# Editing an antibody Fv against RelE

The target is the bacterial addiction module toxin RelE.

Target sequence: MSLPVFFLPEAETDLRDAQAWYDSRAFGLGDRFFAAVDGTVMRIGESPLQFPLVHTNSRRALVRRFPYALYFRVEAAAVFMIACAHTSRDPSRWQSRT

Starting Fv, numbered sequentially along each chain: VH: QVQLQESGPGLVKPSETLSLTCTVSGFSVSDYFWHWVRQAPGKGLEWLGVILDDGRTFYNTPFTSRLTISVDTSKNQFSLKLSSVTAADTAVYYCARVLENYLDHWGQGTLVTVSS VL: EIVLTQSPDFQSVTPKEKVTITCRASQSVRRNIHWYQQKPDQSPKLLIKHASTLQSGIPSRFSGSGSGTDFTLTINSLEAEDAATYYCQQSPSILSTFGQGTKLEIK

This is the structural model for those sequences.
């Protein structure tokens, strides 16, 4: 069963920052990163519960071909994206997000 | 029949608080997310904020210090308060229901004028 | 903030013409663009959801297309009652936004 997906403000900022960083590395790389994120978001919206819990009520989905993960909560009416972070970063940086 | 009806004072003095209520008929206010949207005379639509089914709120950035959206489940209503108003806050104010992620029902709108 | 830029801001149109209105997003919203029609002195009304799905009760002369950042609303044979202002809205962000609007008037 598919749910609408919303990005919380901090998650939206995470994506913009990552995209800008990839753009600074190579032409078009930020666009490829965002396309990979879009593919992962579609899979989350389609089957959000197939992704593992990694903290209290937060789930993680790996972004294909990039060392980033999306962190989200599944609620009754919607999925809320709470973070997009490099997989090597300390998870405490986003775990306090609501 | 489903209806949203905005109500509140049509005239508010500068520096005071604009207060509006949206009365919901046909649905429980607890079952959906709800938006407030405004439109200054001759201008476009400006999104103000949302209240979720569990009472959490998210506000458009310029309004975070002045805007409060709340719900009263016993009256099947949700409300907007905008503090420290100026003439720039003169607008028609709309409430709207979120279905999935789009706005499928809108109130009729109520004009609020900020003037001495 | 996801900024939506509509074009044109204003267009004077003749009945039976095909009219195209565009909405460009500052970042990908996939298909999460919704179109609203607002006639003078009325509330906005949902026309199209998810870029291309026509809302129940809306005439088939309206259609929508696009994905990613570039979206189009088309009126295939304009009628006089279509004189209105049209807005796009994005929904993937919890902080939703509207385009600035496109006003259509009849010549």
């Amino acid at each position: 069963m598919s749910l609408p997906v919303f990005f919380l403000p901090e998650a939206e900022t995470d994506l913009r920052d990552a995209q800008a960083w990839y753009d600074s590395r190579a032409f078009g790389l930020g666009d490829r990163f965002f396309a990979a994120v879009d593919g992962t978001v579609m899979r989350i919206g389609e089957s959000p519960l197939q992704f593992p819990l990694v903290h209290t009520n937060s789930r993680r989905a790996l972004v294909r071909r990039f060392p980033y993960a999306l962190y989200f909560r599944v609620e009754a009416a919607a999925v809320f994206m709470i973070a997009c972070a490099h997989t090597s970063r300390d998870p405490s940086r986003w775990q306090s997000r609501t | 029949q489903v209806q949203l009806q905005e109500s509140g004072p049509g005239l508010v003095k500068p520096s005071e608080t604009l207060s509006l209520t949206c009365t919901v008929s046909g649905f429980s206010v607890s079952d959906y997310f709800w938006h407030w949207v405004r439109q200054a005379p001759g201008k476009g639509l400006e999104w103000l904020g949302v209240i979720l089914d569990d009472g959490r709120t998210f506000y458009n950035t310029p309004f975070t210090s002045r805007l409060t959206i709340s719900v009263d489940t016993s009256k099947n209503q949700f409300s907007l308060k905008l503090s420290s108003v100026t003439a720039a806050d003169t607008a028609v104010y709309y409430c709207a229901r979120v279905l999935e992620n789009y706005l499928d029902h809108w109130g009729q709108g109520t004009l609020v004028t900020v003037s001495s | 903030e996801i900024v939506l830029t509509q074009s044109p801001d204003f267009q004077s149109v003749t009945p039976k013409e095909k009219v195209t209105i565009t909405c460009r997003a500052s970042q990908s919203v996939r298909r999460n663009i919704h179109w609203y029609q607002q006639k003078p002195d009325q509330s906005p009304k949902l026309l199209i959801k998810h870029a291309s799905t026509l809302q129940s009760g809306i005439p088939s002369r309206f259609s929508g297309s696009g994905s990613g950042t570039d979206f189009t609303l088309t009126i295939n044979s304009l009628e006089a009652e279509d004189a209105a202002t049209y807005y796009c809205q994005q929904s993937p962000s919890i902080l939703s936004t509207f385009g600035q609007g496109t006003k259509l008037e009849i010549k």

All structures and effects on binding described here come from computational prediction, not from laboratory measurement.

## Design 1: heavy R56G

Heavy R56, in CDR-H2, forms a salt bridge with target E75 while lying near the like charge of target R73. The binder bearing R56G is predicted to engage the target far less tightly than the running best, the starting Fv. Glycine makes no stable contact, so the salt bridge is probably worth more than any relief from repulsion. Glycine may also loosen the loop.

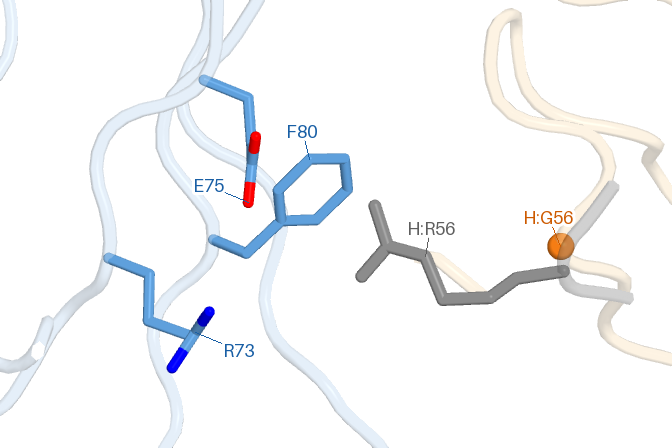
Heavy R56G, with the old side chain in gray, the new residue in orange and target R73, E75 and F80 in blue. These views use one predicted model apiece and draw its polar contacts as dashes; only those that persist from model to model count as bonds in the text.

## Design 2: heavy E100V

Heavy E100, in CDR-H3, only grazes target P4 and F6. In the model, E100V appears to impair binding severely. The Fv can no longer be placed reliably on the target. The sparse original contacts do not explain this, though the loop may need a polar or acidic residue here.

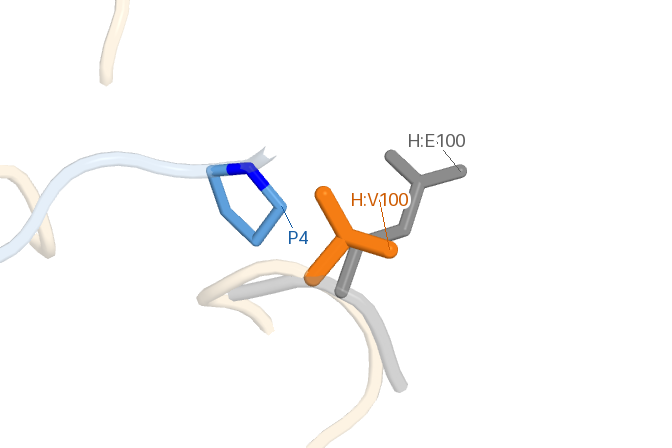
Heavy E100V, laid onto the earlier pose, near target P4.

## Design 3: light L95Q

Light L95, in CDR-L3, rests against target P9. With L95Q, predicted binding goes down. Glutamine still meets P9, and light Q27 gains contact with target F34, but a polar amide is probably a poorer partner than leucine for the nonpolar proline ring.

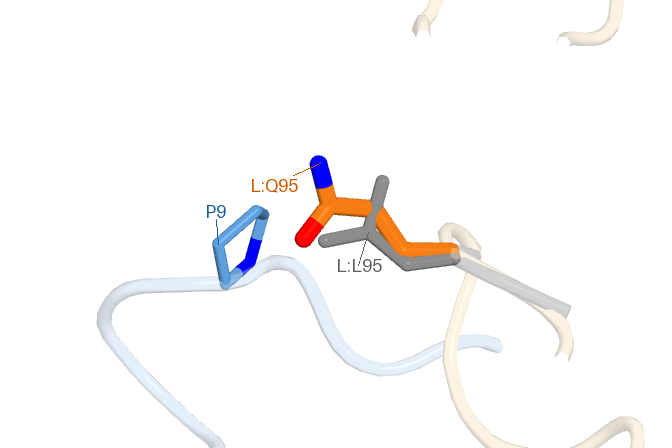
Light L95Q beside target P9.

## Design 4: heavy F33I + light R30H

Heavy F33, in CDR-H1, lies against target F6, A77 and F80, and light R30, in CDR-L1, against target D38 and M42. The prediction marks F33I + R30H as strongly affinity-reducing. Histidine hydrogen-bonds to D38, but isoleucine holds no lasting contact. Heavy R56 also trades its salt bridge for a hydrogen bond to the backbone of target T98. Lost aromatic packing is a plausible cause, though this design cannot separate the edits.

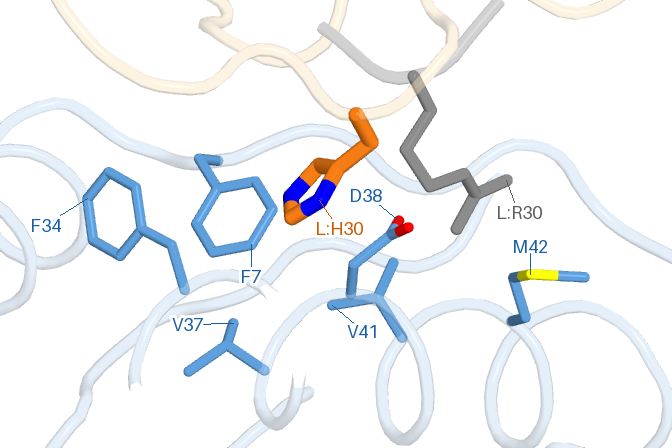
Light R30H among target F34, D38, V41 and M42.

## Design 5: heavy D54T

Heavy D54, in CDR-H2, sits close to another acid, target E75. Once D54T is in the sequence, affinity is expected to be much lower. Threonine makes only glancing contact with E75. Removing an apparent repulsion does not help, and the contacts leave the loss unexplained.

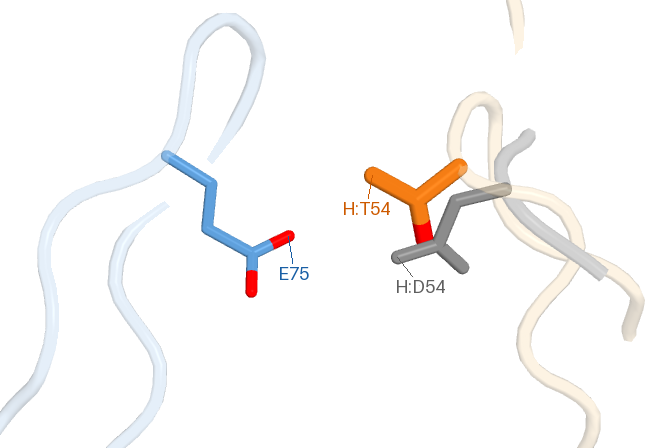
Heavy D54T beside target E75.

## Design 6: light S91M

Light S91, in CDR-L3, scarcely reaches target F6. If S91M is tested, it is predicted to come out about level with the running best. Methionine does pack against F6, but the cost of ordering a flexible side chain may cancel the gain. Serine stays.

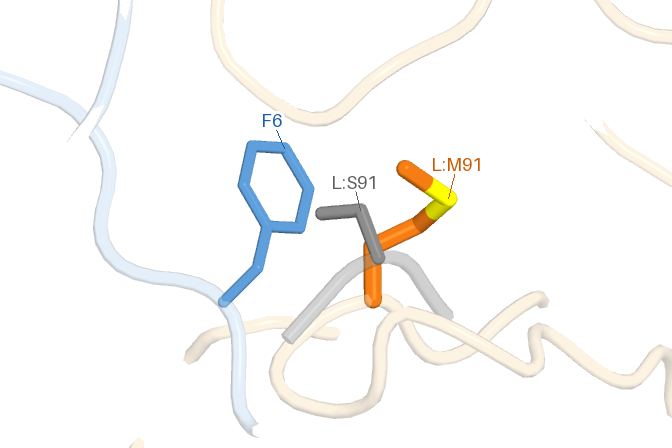
Light S91M beside target F6.

## Design 7: light S93Q

Light S93, in CDR-L3, hydrogen-bonds to target E12. The binder bearing S93Q is predicted to hold the target far less tightly than the running best does. No dependable binding arrangement emerges. Glutamine can also form hydrogen bonds, but it is probably too long for the spacing that suits serine.

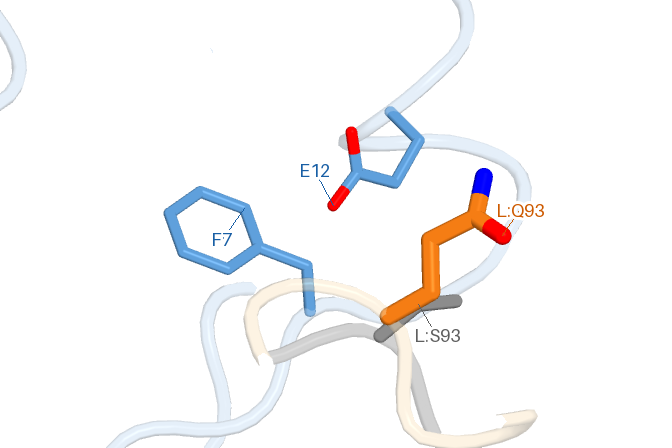
Light S93Q with target F7 and E12.

## Design 8: heavy R56S + heavy F58L

In CDR-H2, heavy R56 pairs with target E75, and heavy F58 covers target L8 and P9. R56S + F58L appears to impair modelled binding greatly. The position of the Fv becomes uncertain. Removing the charge, the ring or both could be responsible.

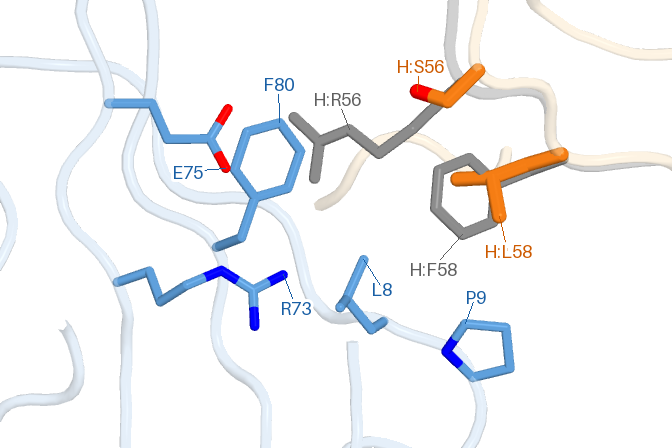
Heavy R56S + F58L, laid onto the earlier pose, with target L8, P9, R73, E75 and F80.

## Design 9: heavy D53N + heavy E100D

Heavy D53, in CDR-H2, brushes target A77, while heavy E100 brushes target P4 and F6. With D53N + E100D, computed binding goes up, and this design becomes the running best. Both new residues remain marginal contacts, while light Q27 comes to rest on target F34. That contact also arises in designs 1 and 3, which lose, so it is a weak explanation. Removing one charge or shortening the other side chain may settle the loops, but neither edit can be credited alone.

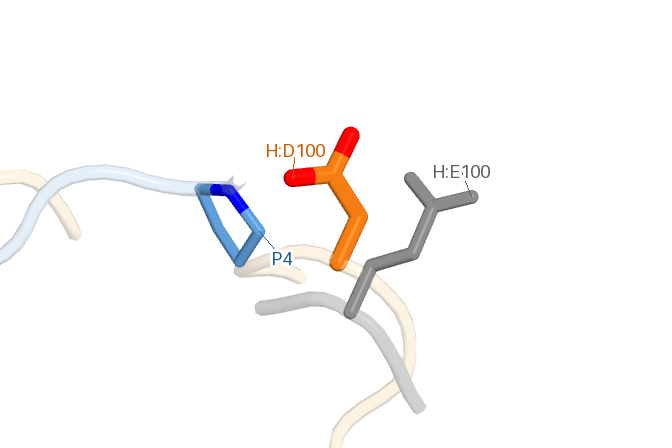
Heavy E100D near target P4.

## Design 10: light R30H

Light R30 lies along target D38 and M42. The prediction classes R30H as roughly affinity-neutral, and the edit is not kept. Histidine touches the same residues, suggesting that this packing does not require arginine. It also points to heavy F33I as the likelier source of the loss in design 4, although the backgrounds differ.

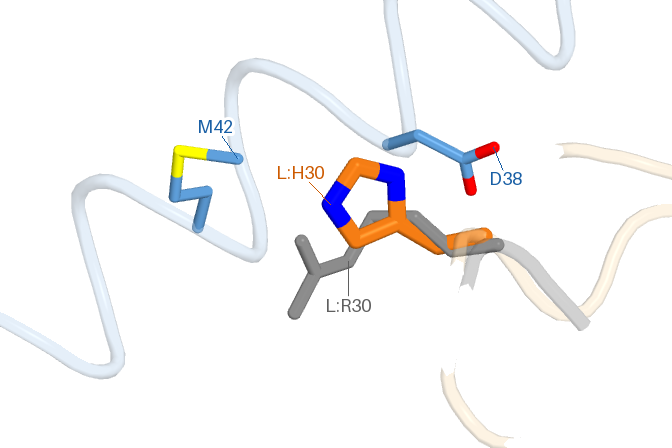
Light R30H with target D38 and M42.

## Design 11: heavy F58L

The ring of heavy F58 sits on target L8 and P9. Once F58L is in the sequence, predicted affinity is much lower. The model finds no convincing placement for the Fv. Hydrophobicity alone seems insufficient, perhaps because a flat aromatic face fits against proline better than a branched chain does. This edit could by itself account for the loss in design 8.

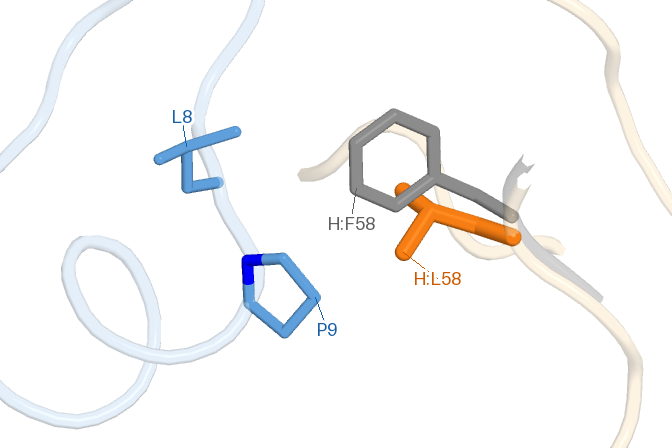
Heavy F58L with target L8 and P9.

## Design 12: light R30K + light I94L

Light R30 contacts target D38 and M42. Light I94, in CDR-L3, nestles against target F6, L8 and P9 and shares a backbone hydrogen bond with target F7. R30K + I94L is expected to come out far behind the running best. Lysine retains only M42. Leucine keeps the backbone bond and packs against target F7 and F80 but leaves P9, while heavy F33 loses target A77. Either edit could contribute.

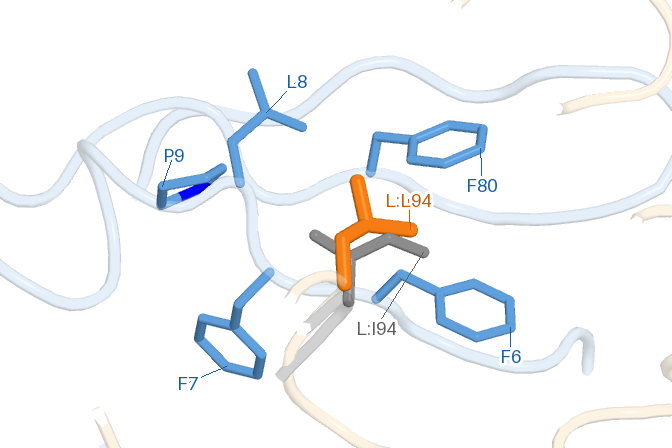
Light I94L among target F6, F7, L8, P9 and F80.

## Design 13: light I94L

Here light I94, with its hold on target F6 through P9, changes alone. The binder bearing I94L is predicted to engage the target far less tightly than the running best does. Leucine again keeps the backbone bond and exchanges P9 for target F80, and heavy F33 again loses target A77. Because the two side chains are isomers, shape is the likely cause: moving the branch point seems to spoil the fit and disturb neighboring packing.

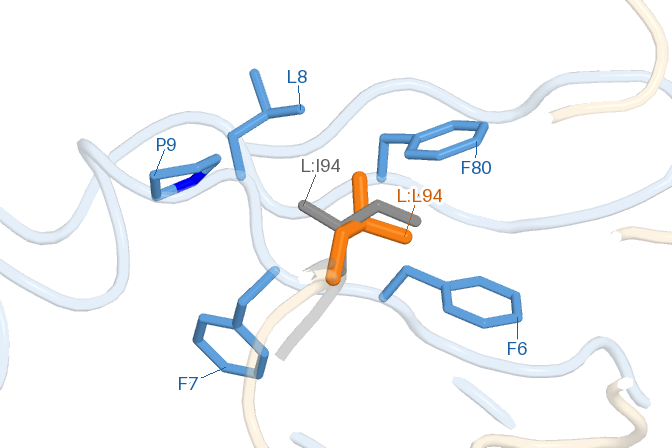
Light I94L with target F6, F7, L8, P9 and F80.

## Design 14: heavy R56L + light L95E

Heavy R56 supplies the salt bridge to target E75, and light L95 touches target P9. R56L + L95E appears to weaken predicted binding sharply. No trustworthy complex results. The edits cannot be separated, but the outcome agrees with earlier losses on removing this arginine and on setting a polar group against P9.

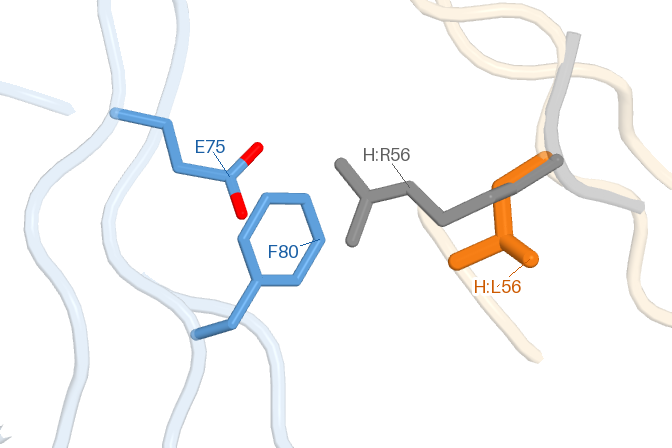
Heavy R56L, laid onto the earlier pose, with target E75 and F80.

## Design 15: light P92F

Light P92, in CDR-L3, makes a backbone hydrogen bond with target F7. With P92F, predicted binding goes up, and the edit joins the running best. Phenylalanine preserves that bond and adds packing against target F7, L15 and F34, probably covering a hydrophobic patch that proline leaves unused. Nearby, light R30 gains a salt bridge with target D38 and contact with target V41, while light S28 loses its hydrogen bond to D38.

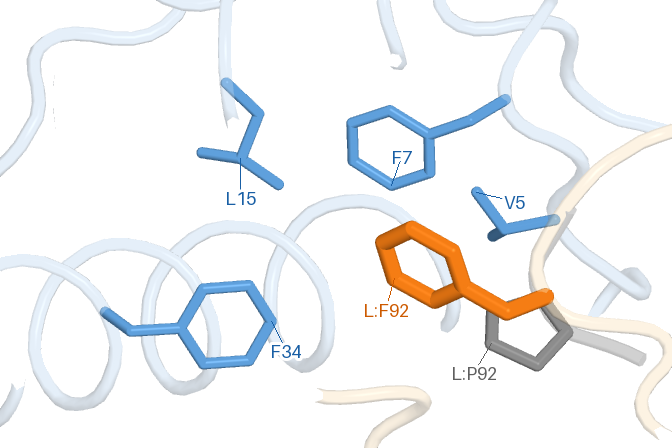
Light P92F among target V5, F7, L15 and F34.

## Design 16: heavy N101H

Heavy N101, in CDR-H3, leans on target F6. N101H is computed to be about affinity-neutral and is not carried forward. Histidine keeps F6, reaches target P4 and hydrogen-bonds to the backbone of target V5. Light I94 meanwhile loses target P9, which may offset these gains.

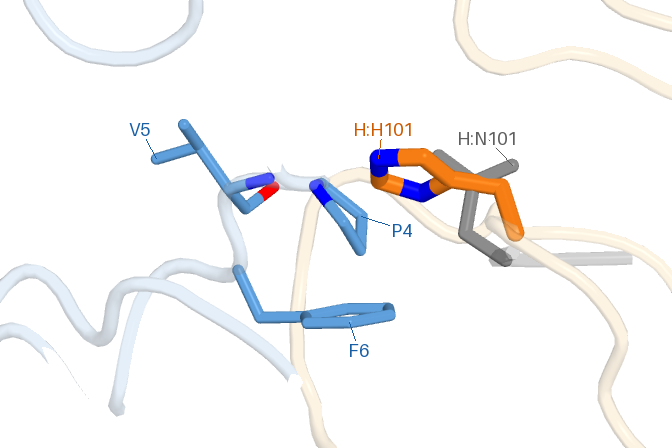
Heavy N101H with target P4, V5 and F6.

## Design 17: heavy L52Y + light L95F

Heavy L52, in CDR-H2, contacts target F80, and light L95 contacts target P9. Once L52Y + L95F is in the sequence, modelled affinity is much lower. Both rings keep those partners, but the Fv shifts. Despite new contacts with target V5, F6 and R16, heavy R56 loses its salt bridge, heavy F33 loses target A77 and heavy F58 loses target L8. One or both rings are probably too bulky for the original fit.

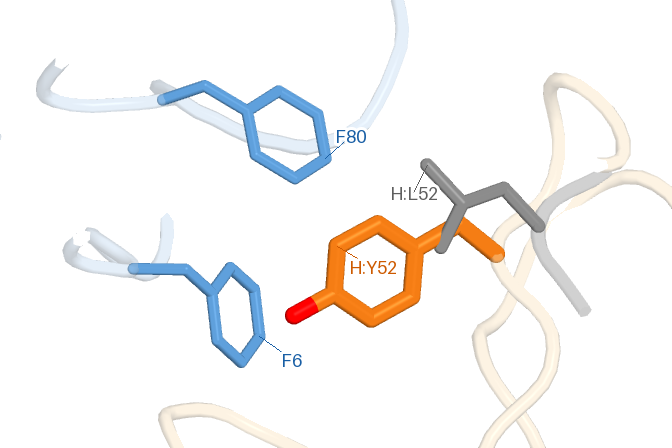
Heavy L52Y with target F6 and F80.

## Design 18: light R30S

In the running best, light R30 lies across target F34, D38 and V41 and forms a salt bridge with D38. If R30S is tested, it is predicted to come out ahead, and the edit is kept. Serine simply hydrogen-bonds to D38. Contacts alone do not explain the gain, but a short side chain may satisfy the acid with less crowding or less loss of freedom than arginine.

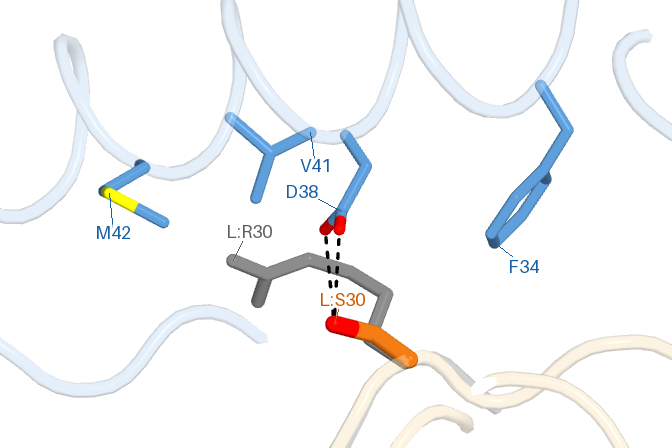
Light R30S with target F34, D38, V41 and M42.

## The resulting Fv

The best design overall is design 18, which carries heavy D53N + heavy E100D + light R30S + light P92F. It is predicted to bind far better than the starting Fv, through a confidently modelled interface.

Final sequence: VH: QVQLQESGPGLVKPSETLSLTCTVSGFSVSDYFWHWVRQAPGKGLEWLGVILNDGRTFYNTPFTSRLTISVDTSKNQFSLKLSSVTAADTAVYYCARVLDNYLDHWGQGTLVTVSS VL: EIVLTQSPDFQSVTPKEKVTITCRASQSVSRNIHWYQQKPDQSPKLLIKHASTLQSGIPSRFSGSGSGTDFTLTINSLEAEDAATYYCQQSFSILSTFGQGTKLEIK

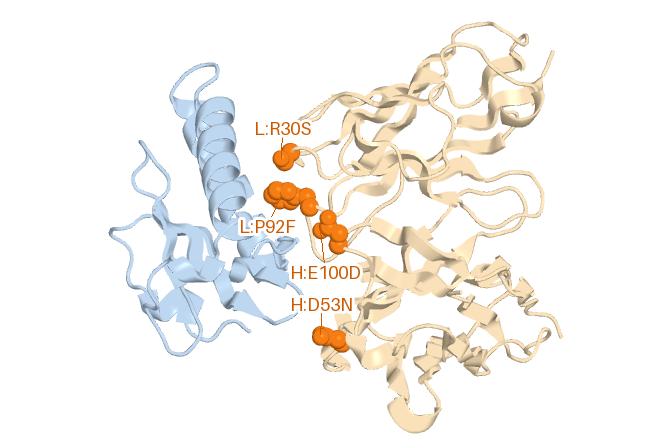
The whole final complex, with the target in pale blue, the binder in pale orange and the side chains that differ from the start as orange spheres.

## What RelE wants from a binder

The predictions favor a binder built around target F6 through P9. Light positions 92 and 94 hydrogen-bond to the backbone of target F7. Phenylalanine at light 92 extends onto target L15 and F34, while isoleucine at light 94 and leucine at light 95 cover target P9. Small hydroxyl side chains suit the nearby acids: light S93 for target E12 and, at least alongside light F92, light S30 for target D38.

On the heavy chain, the predictions favor aromatic F58 over target L8 and P9, probably aromatic F33 against target F6 and F80, and R56 paired with target E75. They also favor keeping heavy D54, despite its like-charged neighbor, and taking heavy N53 and D100 together.

They disfavor leucine at heavy 58 or light 94, glutamine at light 93 or 95, valine at heavy 100, and enlarging heavy 52 and light 95 together. Extra contacts from light 91 or heavy 101 bring no clear predicted benefit, so an added contact is best judged together with what it displaces.